Designing a nanobody against an archaeal glycine cleavage system H protein

The starting design is a nanobody of 124 residues, modelled with all three CDR loops resting against a probable glycine cleavage system H protein from a Candidatus Bathyarchaeota archaeon. All structures and binding effects here are predicted by computer, and none has been measured. Residues are numbered sequentially along each chain, without an antibody numbering scheme.

Target sequence: MSEKYILREGFYYIPDHTWVEVLPDGTVRVGITDYAQKMLKTVRRVRLENVGTEVSQYEPFGVIESTKATSDLIAPVSGIIKQVNERVLKQPSLVNVDPYGAGWLVIIQPTKWDEEKDELLTAEEYSQYQQ

Starting nanobody sequence: DVQLVESGGGLVQPGGSLRLSCAYSGSTSGVTIVDWYRQAPGKERELVAGIIFPRYTGADSTNYADSVKGRFTISRDSAKNTVYLQMNSLKPEDTAVYYCNADYLGGAYYAIYWGQGTQVTVSS

Binder D35 in CDR1 and D103 in CDR3 both form salt bridges with target R87, while binder I33 lies against target R87, L94 and A102. In CDR2, I52 covers target L94 and V97, Y56 meets target I6 and Y100, and R55 makes a backbone hydrogen bond to target D98 while sitting near the like charge of target R29. Framework S61 touches target V97. In CDR3, L105 rests on target R29, G101 and W104, G106 makes a backbone hydrogen bond to target R29, A108 touches target D25, and Y110 leans on target W104.

Every substitution is in the binder, and each variant is built on and compared with the current lead, the best design up to that point.

The first variant changes L to D at position 105 and Y to L at position 110, and computed binding goes up. Where binder L105 lay against target R29, G101 and W104, D105 forms a salt bridge with R29. L110 keeps the tyrosine's contact with target W104, though binder G106 loses its hydrogen bond to target R29. Giving that arginine an opposite charge plausibly helps, but the two effects are not separated. This variant becomes the current lead.

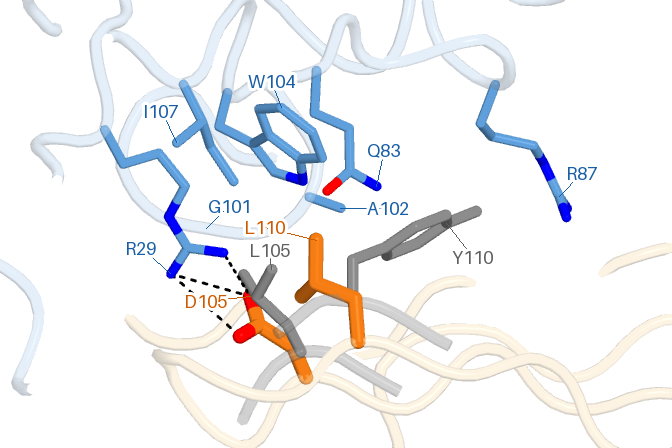
L to D at 105 and Y to L at 110 near target R29 and W104, with old side chains gray, new ones orange and target residues blue. Each close-up shows one of several predicted models, with close polar atoms joined by dashes; the text goes by what most predictions agree on, which may be fewer bonds.

With Y to F at position 56 and L to D at position 110, predicted affinity is much lower, and the model cannot place the binder reliably. In the lead, binder Y56 touches target I6, R8 and Y100 and hydrogen bonds to R8. Phenylalanine lacks the hydroxyl for such a bond, and aspartate puts a charge where leucine covered target W104. Either could be costly, and neither is kept.

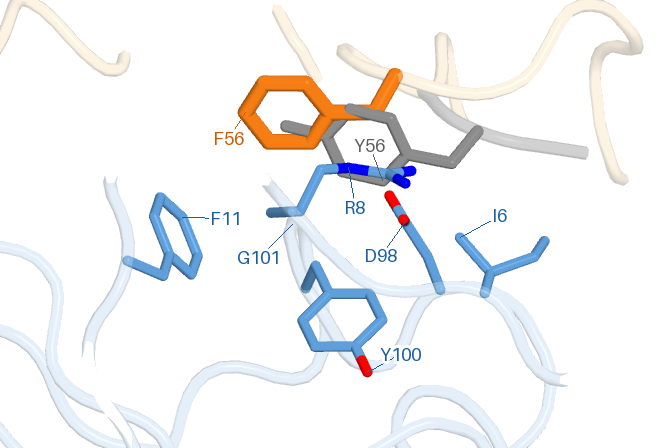
Y to F at 56, with target I6, R8 and Y100.

Changing P to H at position 54 and Y to V at position 56 makes the modelled interface deteriorate sharply, leaving no dependable binding arrangement. Binder P54 had rested on target V97 and D98. Histidine is larger and more polar, and valine may be too short to span the surface that the ring at 56 covered. The lead stands.

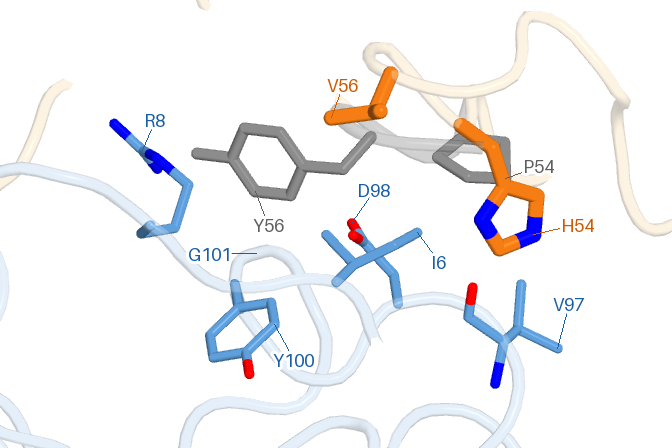
P to H at 54 and Y to V at 56, laid onto the earlier pose near target R8, V97, D98 and Y100.

Next come G to W at position 50 and A to G at position 108, and the modelled interface improves. Binder G50 had no steady contact, whereas W50 lies against target Q91 and hydrogen bonds to it, as an indole's broad face and NH group allow. Binder A108 had been touching target P24, and G108 only grazes target L23 and R29. The new contact is an appealing explanation, though extra room or flexibility at 108 may also matter. Both substitutions enter the current lead.

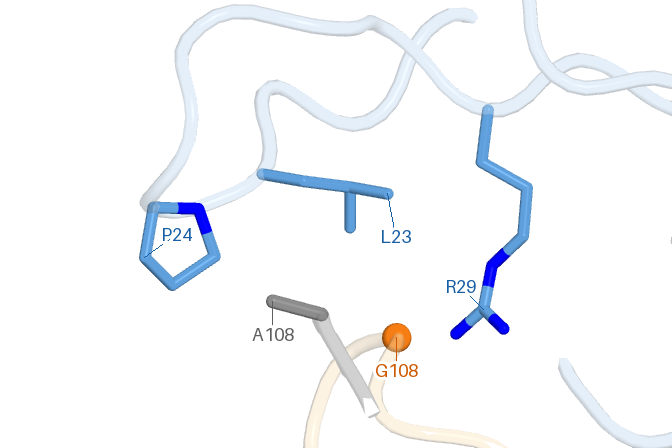
A to G at 108, with target L23, P24 and R29.

For I to F at position 33 with L to F at position 110, computed binding goes down steeply and the binder's placement becomes uncertain. Binder I33 had fitted against target R87 and L94, and L110 against target W104. Both stay hydrophobic, so the rings' bulk or shape may be the trouble, perhaps by crowding the salt bridges to target R87. The variant is dropped.

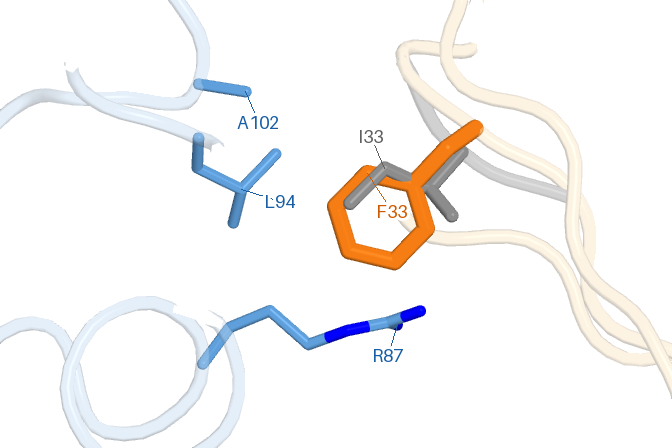
I to F at 33, laid onto the earlier pose beside target R87, L94 and A102.

Predicted affinity is far lower with D to E at position 35 and G to H at position 108, and no reliable complex emerges. Glutamate keeps the charge that paired binder D35 with target R87, but its extra carbon could misplace it. Histidine adds a ring where glycine skimmed target L23 and R29. The lead is unchanged.

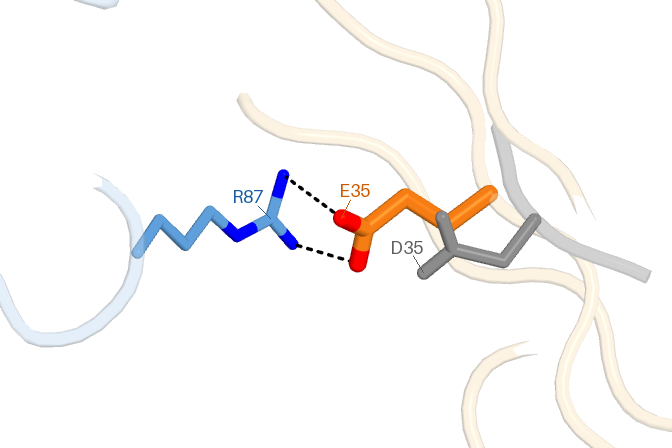
D to E at 35, with target R87.

When Y becomes I at position 56 and L becomes M at position 110, the modelled interface deteriorates greatly, with no trustworthy pose to inspect. Isoleucine removes the flat ring that lay against target R8, and methionine offers target W104 a more flexible, unbranched partner. Hydrophobicity alone appears insufficient at one or both sites, and neither substitution is retained.

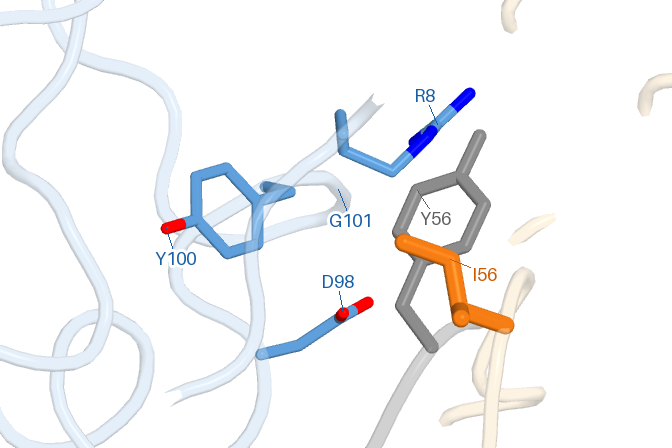
Y to I at 56, with target R8, D98 and Y100.

A variant with G to D at position 108 and L to S at position 110 has much lower predicted affinity, and the model again fails to settle on a placement. Aspartate might have been attracted to target R29, but it also takes up space glycine left free, and small, polar serine offers little cover for target W104. The lead stays.

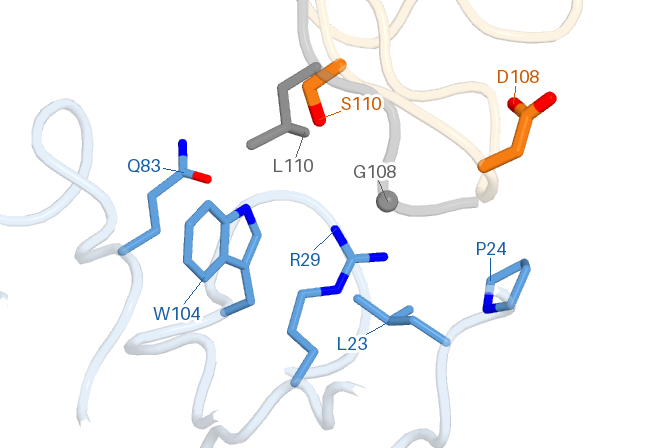
G to D at 108 and L to S at 110, laid onto the earlier pose near target L23, R29 and W104.

Y to F at position 56, made alone, leaves computed binding about level. Binder F56 keeps the tyrosine's contact with target R8 and also meets target Y100. The hydroxyl therefore seems dispensable, which points to aspartate at 110 as the likelier cause of the earlier loss involving F56. The lead keeps Y56.

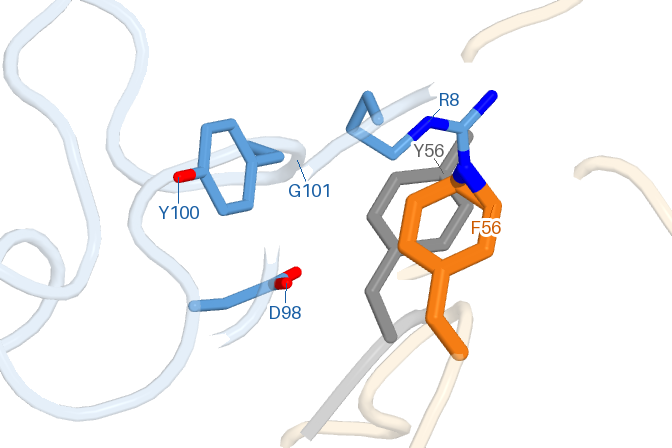
Y to F at 56, with target R8 and Y100.

With G to R at position 107 and G to V at position 108, computed binding goes down a long way. Both glycines had only brushed the target around L23. Binder R107 now forms a salt bridge with target E21 and V108 meets target P24 and D25, but binder R55 loses its backbone hydrogen bond to target D98. Filling out CDR3 may shift the binder at the expense of CDR2, so added contacts need not mean a better fit. Both glycines remain.

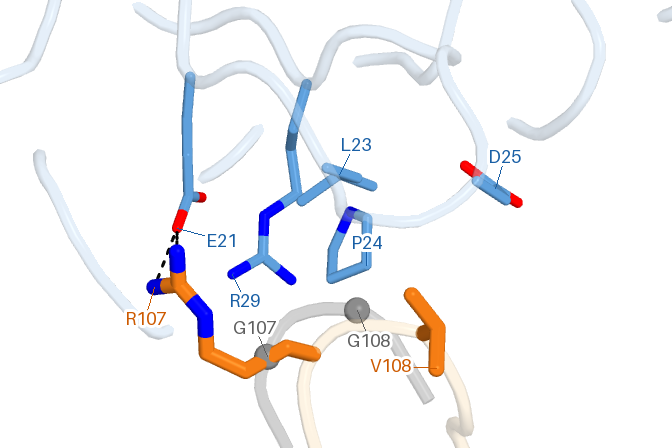
G to R at 107 and G to V at 108, with target E21, P24 and D25.

D to L at position 105 and L to Y at position 110 restore two starting residues, and the modelled interface deteriorates markedly. Binder L105 returns to target R29, G101 and W104, giving up the salt bridge. Y110 touches target W104 and gains a backbone hydrogen bond to target Q83, while binder S61 leaves target V97. This supports D105 and L110 as a pair, and the lead retains them.

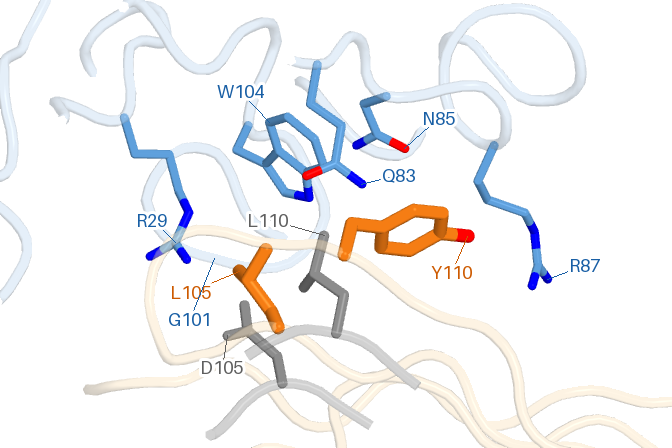
D to L at 105 and L to Y at 110, with target R29, Q83 and W104.

After I to V at position 52, predicted affinity is higher. Binder V52 touches target L94 and V97, just as isoleucine did, so the contacts do not explain the gain. A side chain one carbon smaller may sit more comfortably on this hydrophobic patch. The variant becomes the current lead.

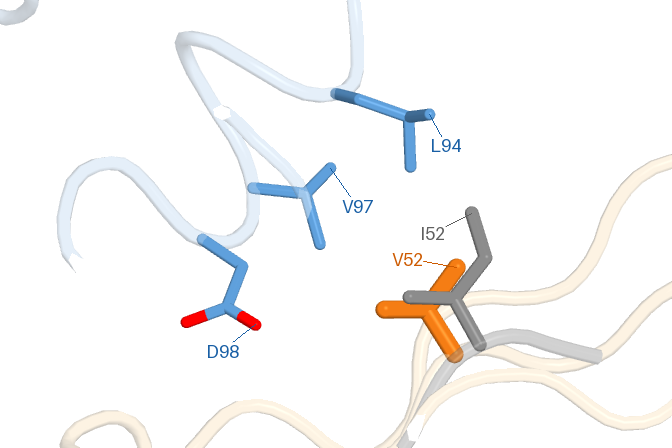
I to V at 52, with target L94 and V97.

Combining Y to F at position 56 with G to S at position 107 leaves predicted affinity essentially unchanged. Binder Y56 had a hydrogen bond to target R8, and F56 makes only glancing contact with target I6, R8 and Y100. Binder S107 settles against target P24, which glycine hardly reached. A small side chain seems tolerable at 107, but the lead is not replaced.

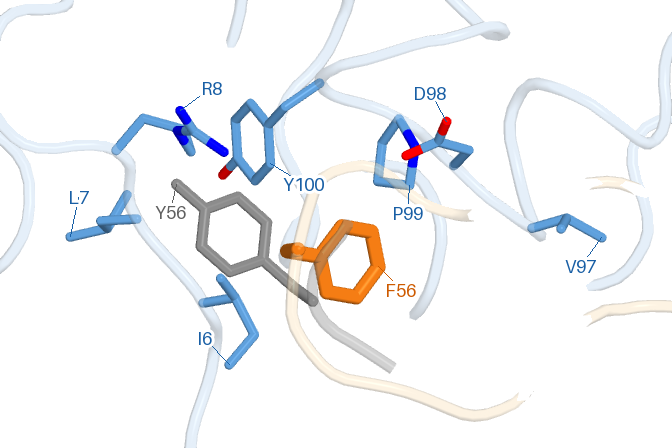
Y to F at 56, with target I6, R8 and Y100.

Computed binding goes down heavily for D to Q at position 35 with G to F at position 108, and the binder has no well-defined position. Glutamine cannot make aspartate's salt bridge to target R87, and phenylalanine brings considerable bulk near target L23 and R29. Either might account for the loss, and both are discarded.

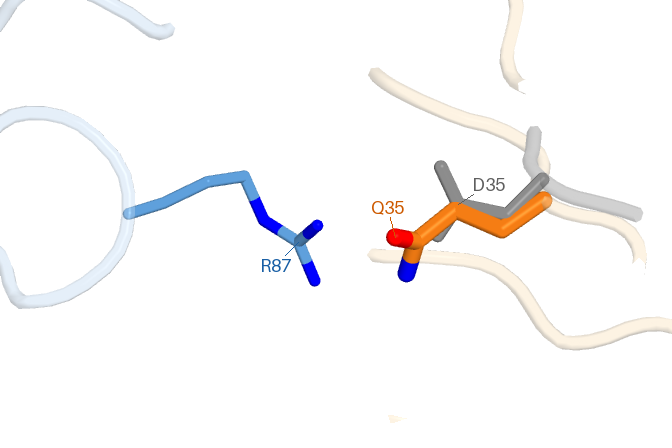
D to Q at 35, with target R87.

With P to I at position 54 and Y to F at position 56, the modelled interface improves. Binder P54 touched only target D98 in the lead, while I54 also reaches target V97. F56 gives up contact with target I6 and the hydrogen bond to R8, and nestles against target R8, F11 and Y100. Binder R55 gains a hydrogen bond to the backbone of target Y100. Since F56 was neutral before, I54 or the combination probably helps, perhaps by letting CDR2 settle differently without proline. Both pass into the current lead.

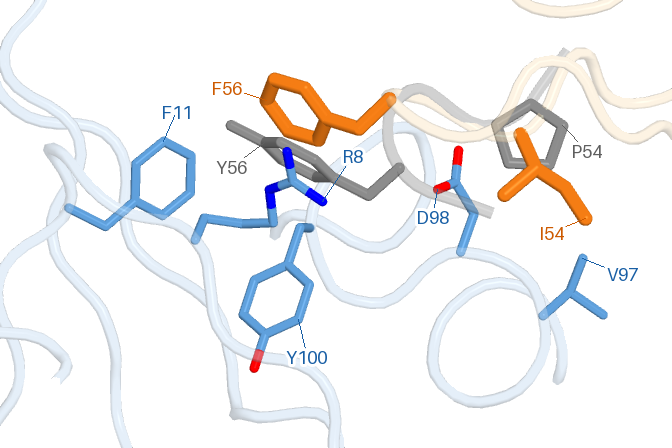
P to I at 54 and Y to F at 56, with the old binder laid onto the new pose near target R8, F11, V97 and Y100.

Substituting D to N at position 35 and D to K at position 103 gives far lower predicted affinity and no credible docked structure. Both aspartates formed salt bridges with target R87. Asparagine is neutral and lysine should repel arginine, so disruption of this charge cluster is the likely cause. The lead keeps both aspartates.

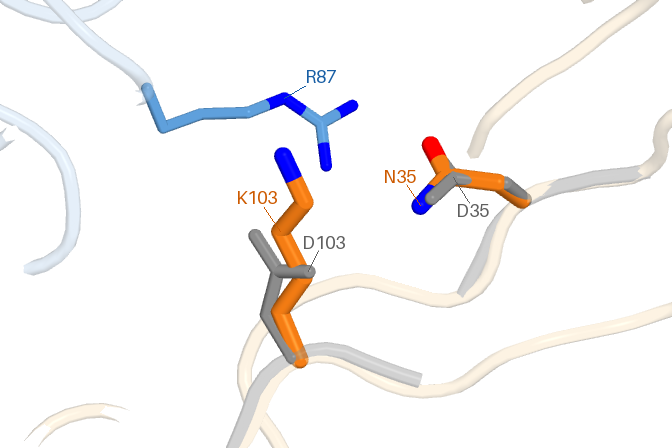
D to N at 35 and D to K at 103, laid onto the earlier pose beside target R87.

I to T at position 112 makes no appreciable difference to computed binding. Neither residue at this CDR3 position has a steady contact with the target, which fits the neutral result. The lead retains I112.

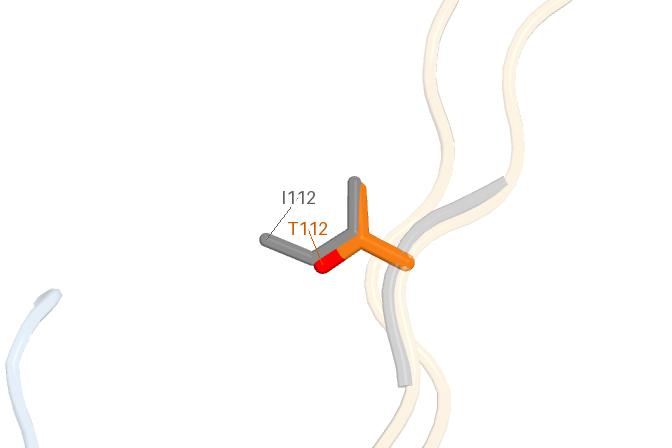
I to T at 112, with no target residue close enough to draw.

For F to Y at position 56 with G to W at position 108, the modelled interface deteriorates severely. Binder Y56 trades target F11 for I6 and hydrogen bonds to target D98. W108 presses on target P24, where glycine had skimmed target L23, R29, Q83 and I107. Binder R55 loses its salt bridge to target E21 and its hydrogen bonds to target D98 and Y100. Earlier leads accommodated Y56, so displacement by the bulky tryptophan is the more plausible cause. Neither substitution is kept.

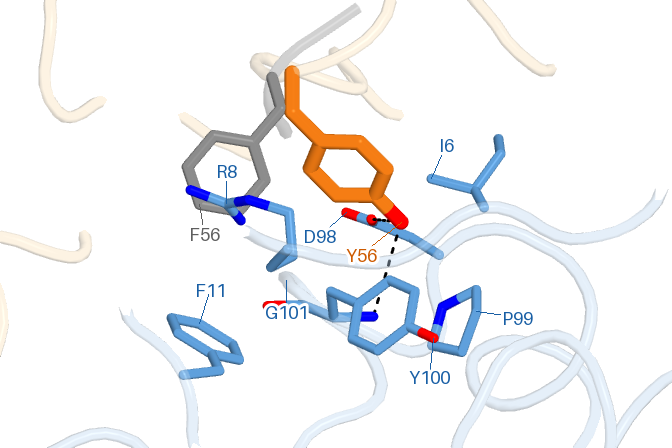
F to Y at 56, with target I6, R8, F11, D98 and Y100.

The best design overall is thus the lead carrying W50, V52, I54, F56, D105, G108 and L110. Its predicted affinity is far higher than that of the starting design, and its interface is modelled with confidence.

Final nanobody sequence: DVQLVESGGGLVQPGGSLRLSCAYSGSTSGVTIVDWYRQAPGKERELVAWIVFIRFTGADSTNYADSVKGRFTISRDSAKNTVYLQMNSLKPEDTAVYYCNADYDGGGYLAIYWGQGTQVTVSS

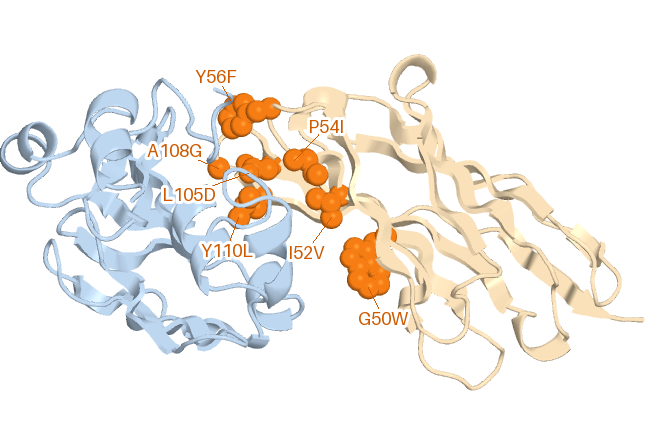
The whole final complex, with the target pale blue, the binder pale orange and side chains that differ from the start as orange spheres.

Against this target, the predictions favor acidic partners for two arginines: binder D35 and D103 for target R87, and binder D105 for target R29. They favor aliphatic side chains around the hydrophobic patches, with binder I33 on target L94 and A102, V52 on L94 and V97, I54 on V97 and D98, and L110 on W104. Binder W50 reaches target Q91, and an aromatic ring at binder 56, phenylalanine in the best design, suits target R8, F11 and Y100. Binder R55 ties CDR2 to target E21, D98 and Y100.

The predictions disfavor altering the aspartates around target R87, placing a ring at 33, removing the ring at 56 or replacing leucine at 110. They also favor keeping 107 and 108 small, since every variant that enlarges G108 has much lower computed binding. These warnings come from paired substitutions, so the blame on any single position remains an inference.